Target, the tRNA threonylcarbamoyladenosine biosynthesis protein TsaE (Terrabacteria group): MNSYQIRSKSADETMAFASRLAKQLQPGDVITLEGNLGAGKTTFTKGLAKGLDIKRTVNSPTFTIIKEYEGIYPLYHIDAYRLGDHEEDLGLDEYFEGDGITVVEWAKFIEDELPEEYINIQIRYTEDDGRFIELNPIGERFEKLCRELVE

Starting design, a 63-residue minibinder: PEGRLRTRFLHRRYIIVAIYYFDNPSDDPNNPDAWEAYDAKGREIDVSGLATLAEVMALLDAQ

Predicted starting complex, target first:
Amino acid sequence: MNSYQIRSKSADETMAFASRLAKQLQPGDVITLEGNLGAGKTTFTKGLAKGLDIKRTVNSPTFTIIKEYEGIYPLYHIDAYRLGDHEEDLGLDEYFEGDGITVVEWAKFIEDELPEEYINIQIRYTEDDGRFIELNPIGERFEKLCRELVE
Amino acid sequence: PEGRLRTRFLHRRYIIVAIYYFDNPSDDPNNPDAWEAYDAKGREIDVSGLATLAEVMALLDAQ
Repeated sequence: MNSYQIRSKSADETMAFASRLAKQLQPGDVITLEGNLGAGKTTFTKGLAKGLDIKRTVNSPTFTIIKEYEGIYPLYHIDAYRLGDHEEDLGLDEYFEGDGITVVEWAKFIEDELPEEYINIQIRYTEDDGRFIELNPIGERFEKLCRELVE
Repeated sequence: PEGRLRTRFLHRRYIIVAIYYFDNPSDDPNNPDAWEAYDAKGREIDVSGLATLAEVMALLDAQ
């Protein structure tokens, strides 16, 4: 399984890259998004939303577990941090197999519920306020998508 | 014009949904246009007419 990286020098570059990715996504696609506090996860998600023509301001979730935005496709933003040992049926498979694009933060808490194929994205700091954006595709379609997006 | 926003919260065994219509740009849980609530089996609980998250939570706590 290959890993793909790009370097981003600014929030604008991170958003532009995420917007390009979003335009290649299809309903039912899932992205997991990782990074330390302040690494750029919200900036990346704003870029995805822009690529999906979502007009609402995208903000970091607080007490919310799922935010559902309307755009070219719906964007489902899931923060799984509070879903540790949950007992409720949250219907996450309806999102993962549904009509929109799903972005999952803190996916380790719902690892058993993730689809077989998805893109894992990790964002890390660099010097000079830059970021490395690492894409780890799981599945042949996503492998091709990531390779073409970076190359 | 902004699209609709729906946000979901966990409260005990319930799911609370805050709904913001296209002419309300807020995502503040103190300012949605409407509420929905569901039990652990996904059955809707009538929270129509309640204005605040605190009111919704109080109704659910009394179930």

The site was the target strand from Ile65 to Tyr69 and the loops around it. The binder's first strand paired with it through the backbones of Arg6 and Arg8, while Leu5, Thr7, Phe9 and Leu10 supplied side-chain packing. Several other binder residues made backbone hydrogen bonds to target Arg56. All structures and effects on binding were computed, not measured. Each step mutated the template, meaning the best design so far, and was compared with it.

Step 1, Arg13Asn, scored about level with the template and was not kept. This binder loop arginine had only grazed target Glu88, and the asparagine made no lasting contact, so there was probably little to lose.

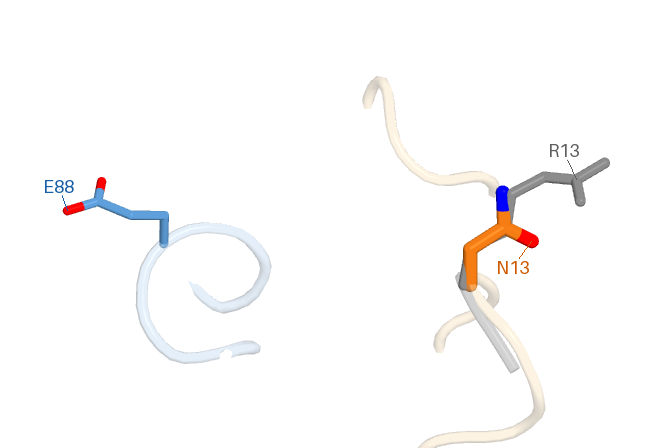
Arg13Asn near target Glu88, with the old side chain in gray, the new one in orange and the target in blue. These views use one predicted model apiece and draw its polar contacts as dashes; the text counts only contacts that most of the models share.

In step 2, Leu5Trp was expected to make a far weaker binder. Leu5, on the binder's first strand, had rested against target Arg56 and Tyr69. With tryptophan there, the binder could not be placed reliably on the target. The indole may have been too large for the space beside those residues.

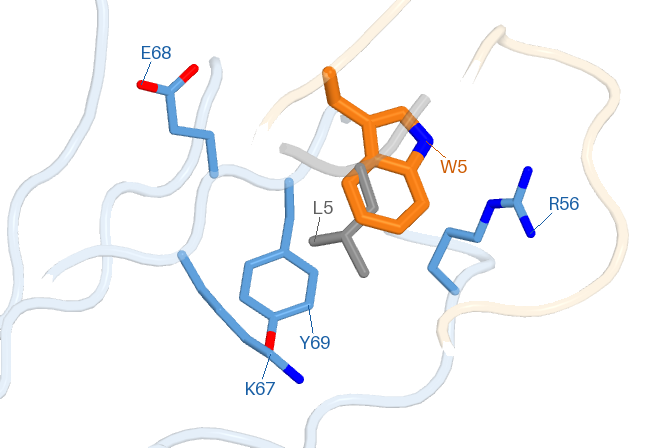
Leu5Trp with target Arg56, Lys67, Glu68 and Tyr69.

Step 3 combined Leu5Val with Arg6Glu and scored far below the template. Binder Arg6 had engaged target Glu68 through backbone pairing, packing and a salt bridge, and the variant had no dependable binding mode. Glutamate would put like charges side by side, and valine might fall short of target Arg56 and Tyr69, but the two effects were not separated.

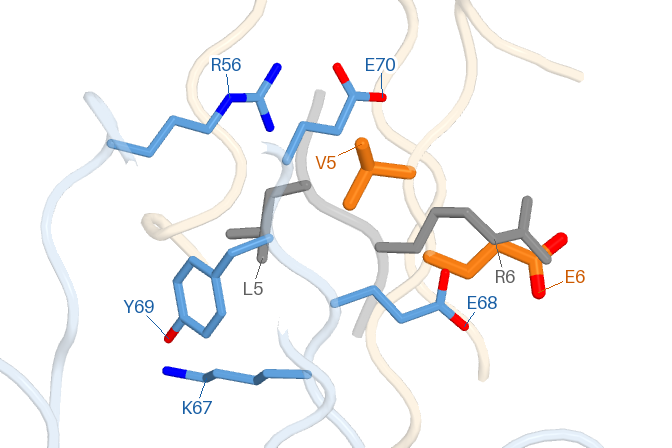
Leu5Val and Arg6Glu with target Arg56 and Lys67 to Glu70.

Phe9Leu and Asp27Ile, in step 4, also scored far below the template. The ring of binder Phe9 had lain against target Phe63 and Thr64. Binder Asp27, in a loop, had hydrogen-bonded to target Asn59 and formed a salt bridge with target Lys67. No clear complex was predicted, and the cause could have been the lost ring, the lost carboxylate or both.

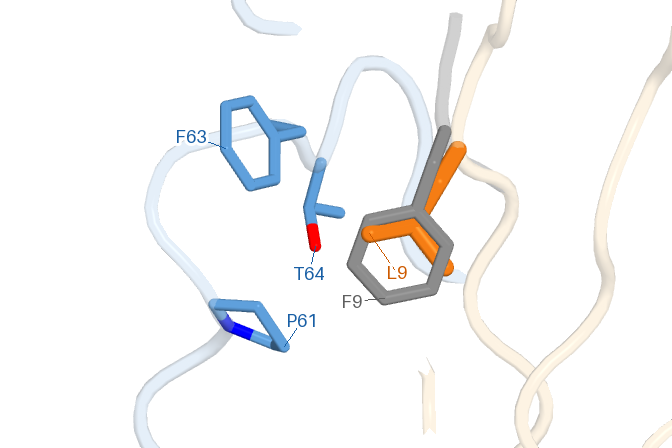
Phe9Leu with target Pro61, Phe63 and Thr64.

Step 5, Ser26Thr, left predicted binding about the same, and the template stood. Both residues made a backbone hydrogen bond from this binder loop to target Arg56, which the extra methyl group apparently did not disturb.

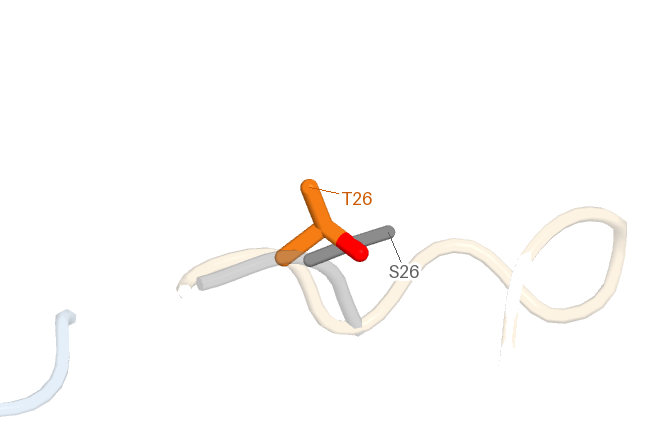
Ser26Thr, with no target residue near enough to draw.

With Thr7His in step 6, the design was expected to be a much weaker binder. Thr7 had sat in the middle of the binder's pairing strand, against target Thr64 and Lys67, and the variant's position on the target was uncertain. Threonine is compact and β-branched, which suits a strand, whereas an imidazole may have crowded the interface.

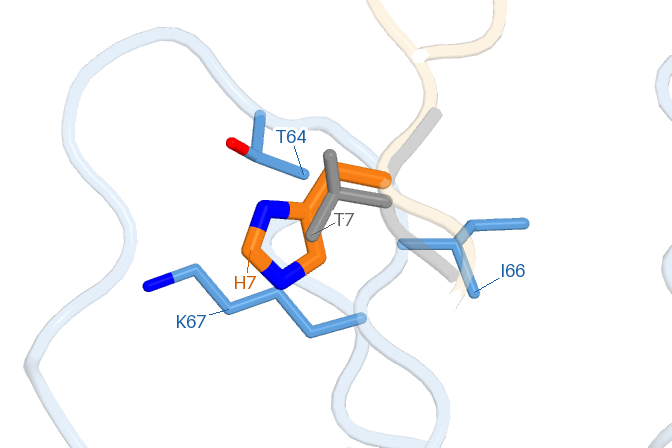
Thr7His with target Thr64, Ile66 and Lys67.

Step 7 made two loop mutations, Arg4Lys and Tyr21Phe, and scored on a par with the template, so neither was kept. Binder Lys4 retained the backbone hydrogen bond to target Glu70 and lay against that residue, but lacked the arginine's salt bridge. Binder Phe21 preserved the backbone hydrogen bond to target Arg56. This suggested that neither the salt bridge nor the tyrosine hydroxyl was essential.

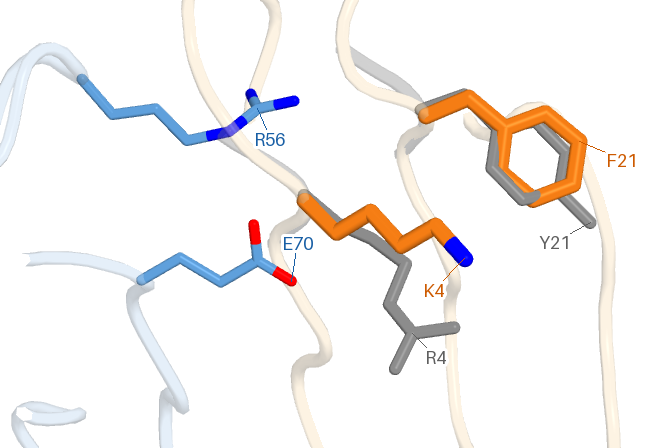
Arg4Lys and Tyr21Phe with target Arg56 and Glu70.

Arg12Lys, in step 8, scored much like the template and was set aside. The mutation conserved the charge, and neither side chain made steady contact with the target from this binder loop.

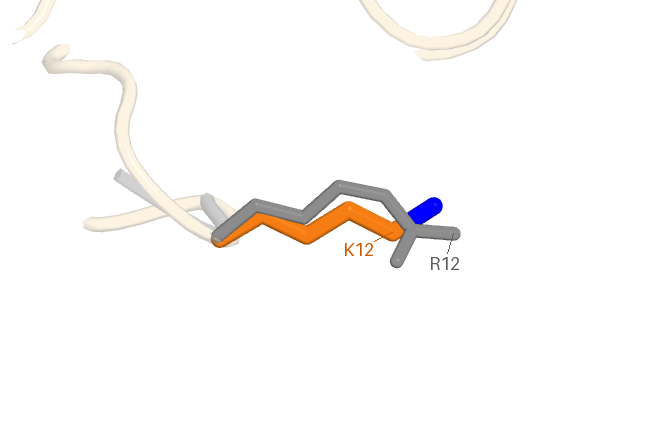
Arg12Lys, with no target residue within drawing distance.

Step 9, Arg8Lys, scored above the template and replaced it. Like the arginine, binder Lys8 paired with the backbone of target Ile65 and Ile66, leaned on Ile66, formed a salt bridge with Glu68 and hydrogen-bonded to Tyr95. Both side chains offer an aliphatic stem and a positive tip, which suits those partners. The unchanged contacts did not explain the gain.

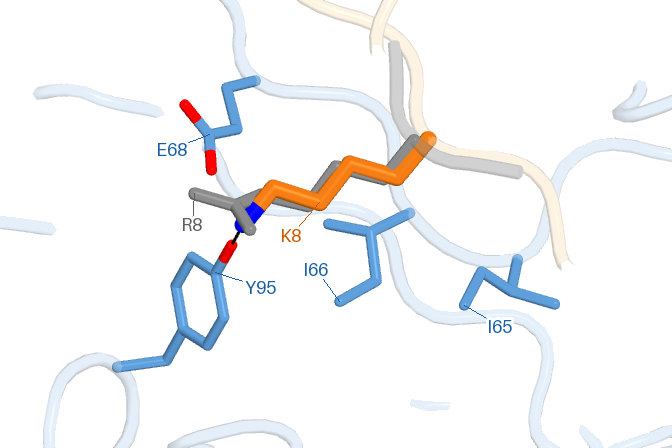
Arg8Lys with target Ile65, Ile66, Glu68 and Tyr95.

Step 10 added Arg4Ile and Phe9Tyr, and the result, expected to be a stronger binder, became the template. Binder Ile4 gave up the salt bridge to target Glu70 but kept the packing and backbone hydrogen bond there, again suggesting that the charge was dispensable. Binder Tyr9 held an aromatic ring against target Phe63 and Thr64, as phenylalanine had. Elsewhere, binder Arg13 came to rest against target Glu88. Neither mutation was tested alone, so the gain belonged to the pair.

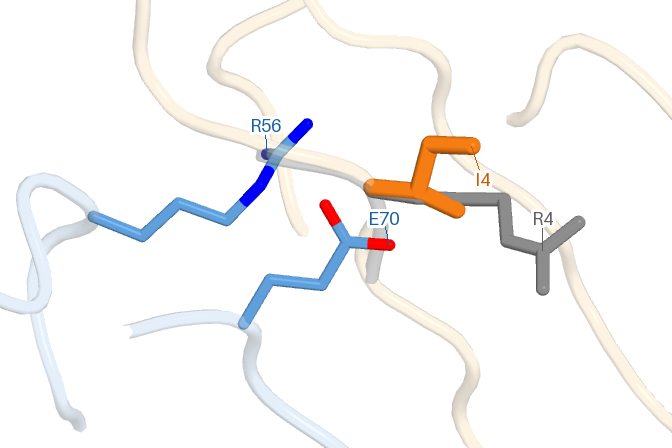
Arg4Ile with target Arg56 and Glu70.

In step 11, Leu5Ala with Arg6Met scored far below the new template. The variant had no reliable placement. Alanine would remove most of the leucine's contact with target Arg56 and Tyr69, and methionine, though long, has no charge to offer target Glu68. Either loss might have been enough.

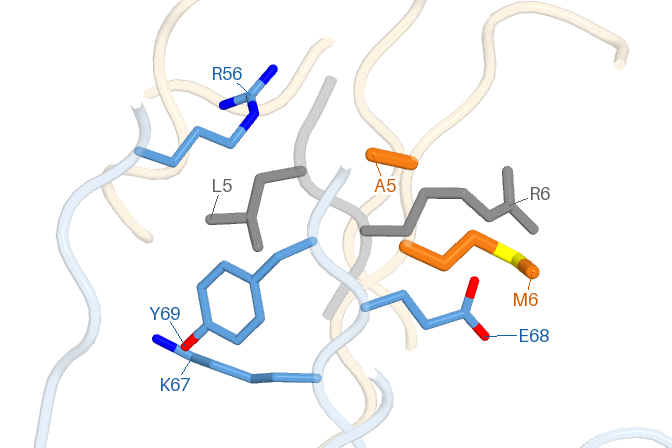
Leu5Ala and Arg6Met with target Arg56, Lys67, Glu68 and Tyr69.

Step 12 changed the same positions with Leu5Thr and Arg6Pro, and a far weaker binder was expected. No convincing complex emerged. Proline lacks both the backbone NH used in strand pairing and a charge to match target Glu68, while threonine is shorter and more polar than leucine. Both mutations plausibly contributed.

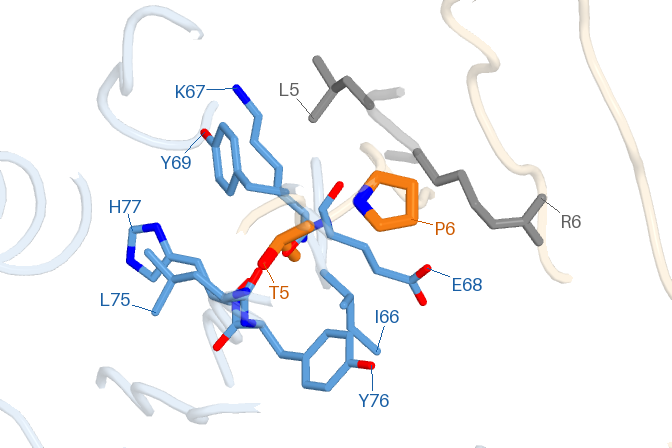
Leu5Thr and Arg6Pro, overlaid on the template's pose, with target residues including Ile66, Lys67, Glu68 and Tyr69.

Arg6His alone, in step 13, scored far below the template. The binding mode again became uncertain, this time with binder Leu5 intact, so replacing Arg6 could be sufficient on its own. Histidine is shorter and mostly neutral, and probably could not reproduce the arginine's salt bridge and packing with target Glu68.

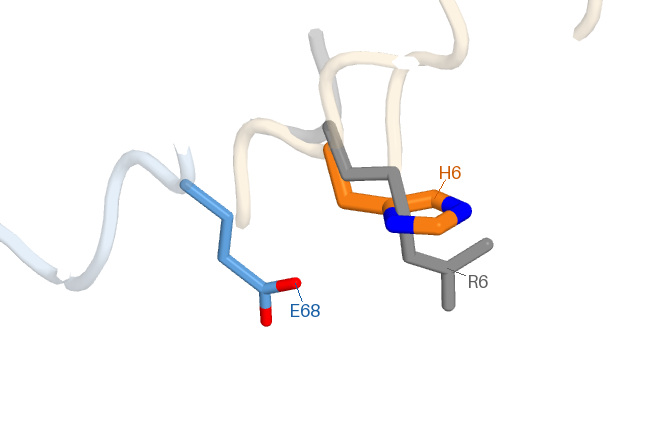
Arg6His with target Glu68.

Step 14, Phe22Asp, was expected to give a stronger binder and was carried forward. Both the old and the new residue in this binder loop only brushed target Arg56. Elsewhere, binder Thr7 regained a contact with target Thr64 that had lapsed since the starting design. An acid near the arginine may have been electrostatically favorable, but no new salt bridge appeared to support that reading.

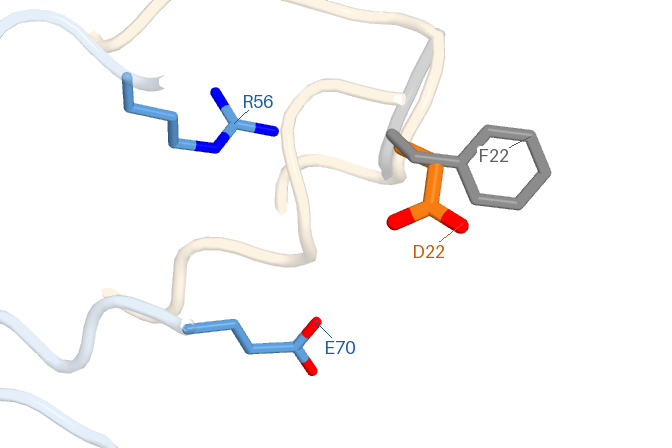
Phe22Asp with target Arg56 and Glu70.

Arg6Tyr and Asp27Gln, made together in step 15, scored far below the template. The variant could not be positioned with any certainty. Each mutation removed the binder's half of a salt bridge, to target Glu68 and Lys67 respectively, which was a likely cause, although their shares could not be told apart.

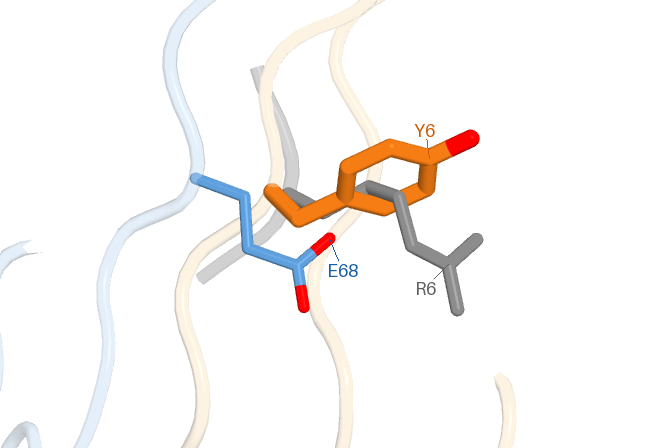
Arg6Tyr, overlaid on the template's pose, with target Glu68.

Step 16, Gly3Asn, scored below the template and was dropped. Binder Asn3 kept the loop's backbone hydrogen bond to target Arg56 and added packing against it. However, binder Glu2 lost its contact with that arginine, and binder Ile4 lost both its hydrogen bond and its packing with target Glu70. Glycine may have permitted a loop shape that held its neighbors in place.

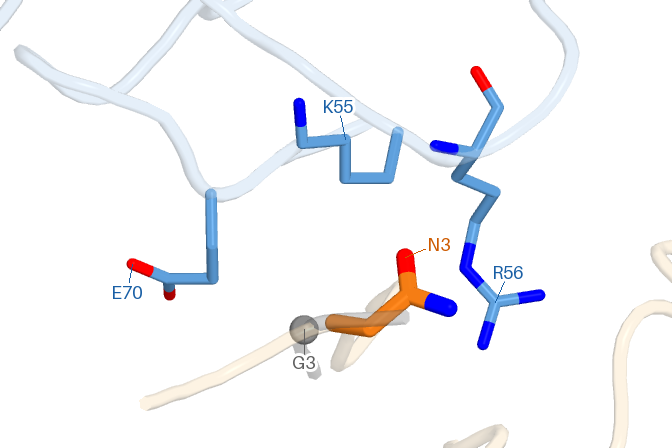
Gly3Asn with target Lys55, Arg56 and Glu70.

The best design was the template from step 14, which carried Arg4Ile, Arg8Lys, Phe9Tyr and Phe22Asp and was expected to be a far stronger binder than the start.

Its sequence: PEGILRTKYLHRRYIIVAIYYDDNPSDDPNNPDAWEAYDAKGREIDVSGLATLAEVMALLDAQ

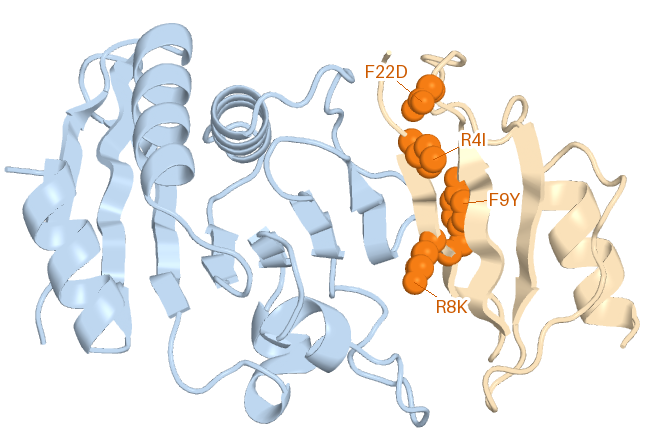
The whole final complex, with the target in pale blue, the binder in pale orange and the side chains that differ from the start as orange spheres.

Overall, the predictions favored a binder strand paired with target Ile65, Ile66 and Glu68, with closely matched side chains along it. These were a medium-sized hydrophobic Leu5 against target Arg56 and Tyr69, a long, positive Arg6 at target Glu68, a compact Thr7, lysine over arginine at position 8, and an aromatic ring at position 9 against target Phe63 and Thr64. In the best design, binder Leu10 and Ile15 added hydrophobic contacts with target Ile65 and Leu90, and binder Arg13 and Asp27 formed salt bridges with target Glu87 and Lys67. The evidence for binder positions 4, 9 and 27 came only from paired mutations.

In the binder loops around target Arg56, the predictions favored glycine at position 3 and aspartate at 22, and did not require a charge at 4. Positions 12, 13, 21 and 26 tolerated the mutations tried. The changes to avoid were bulky rings at binder positions 5 and 7, replacement of Arg6, and asparagine at position 3. Shortening Leu5, removing the ring at position 9 and neutralizing Asp27 also appeared unfavorable, though none was tested alone.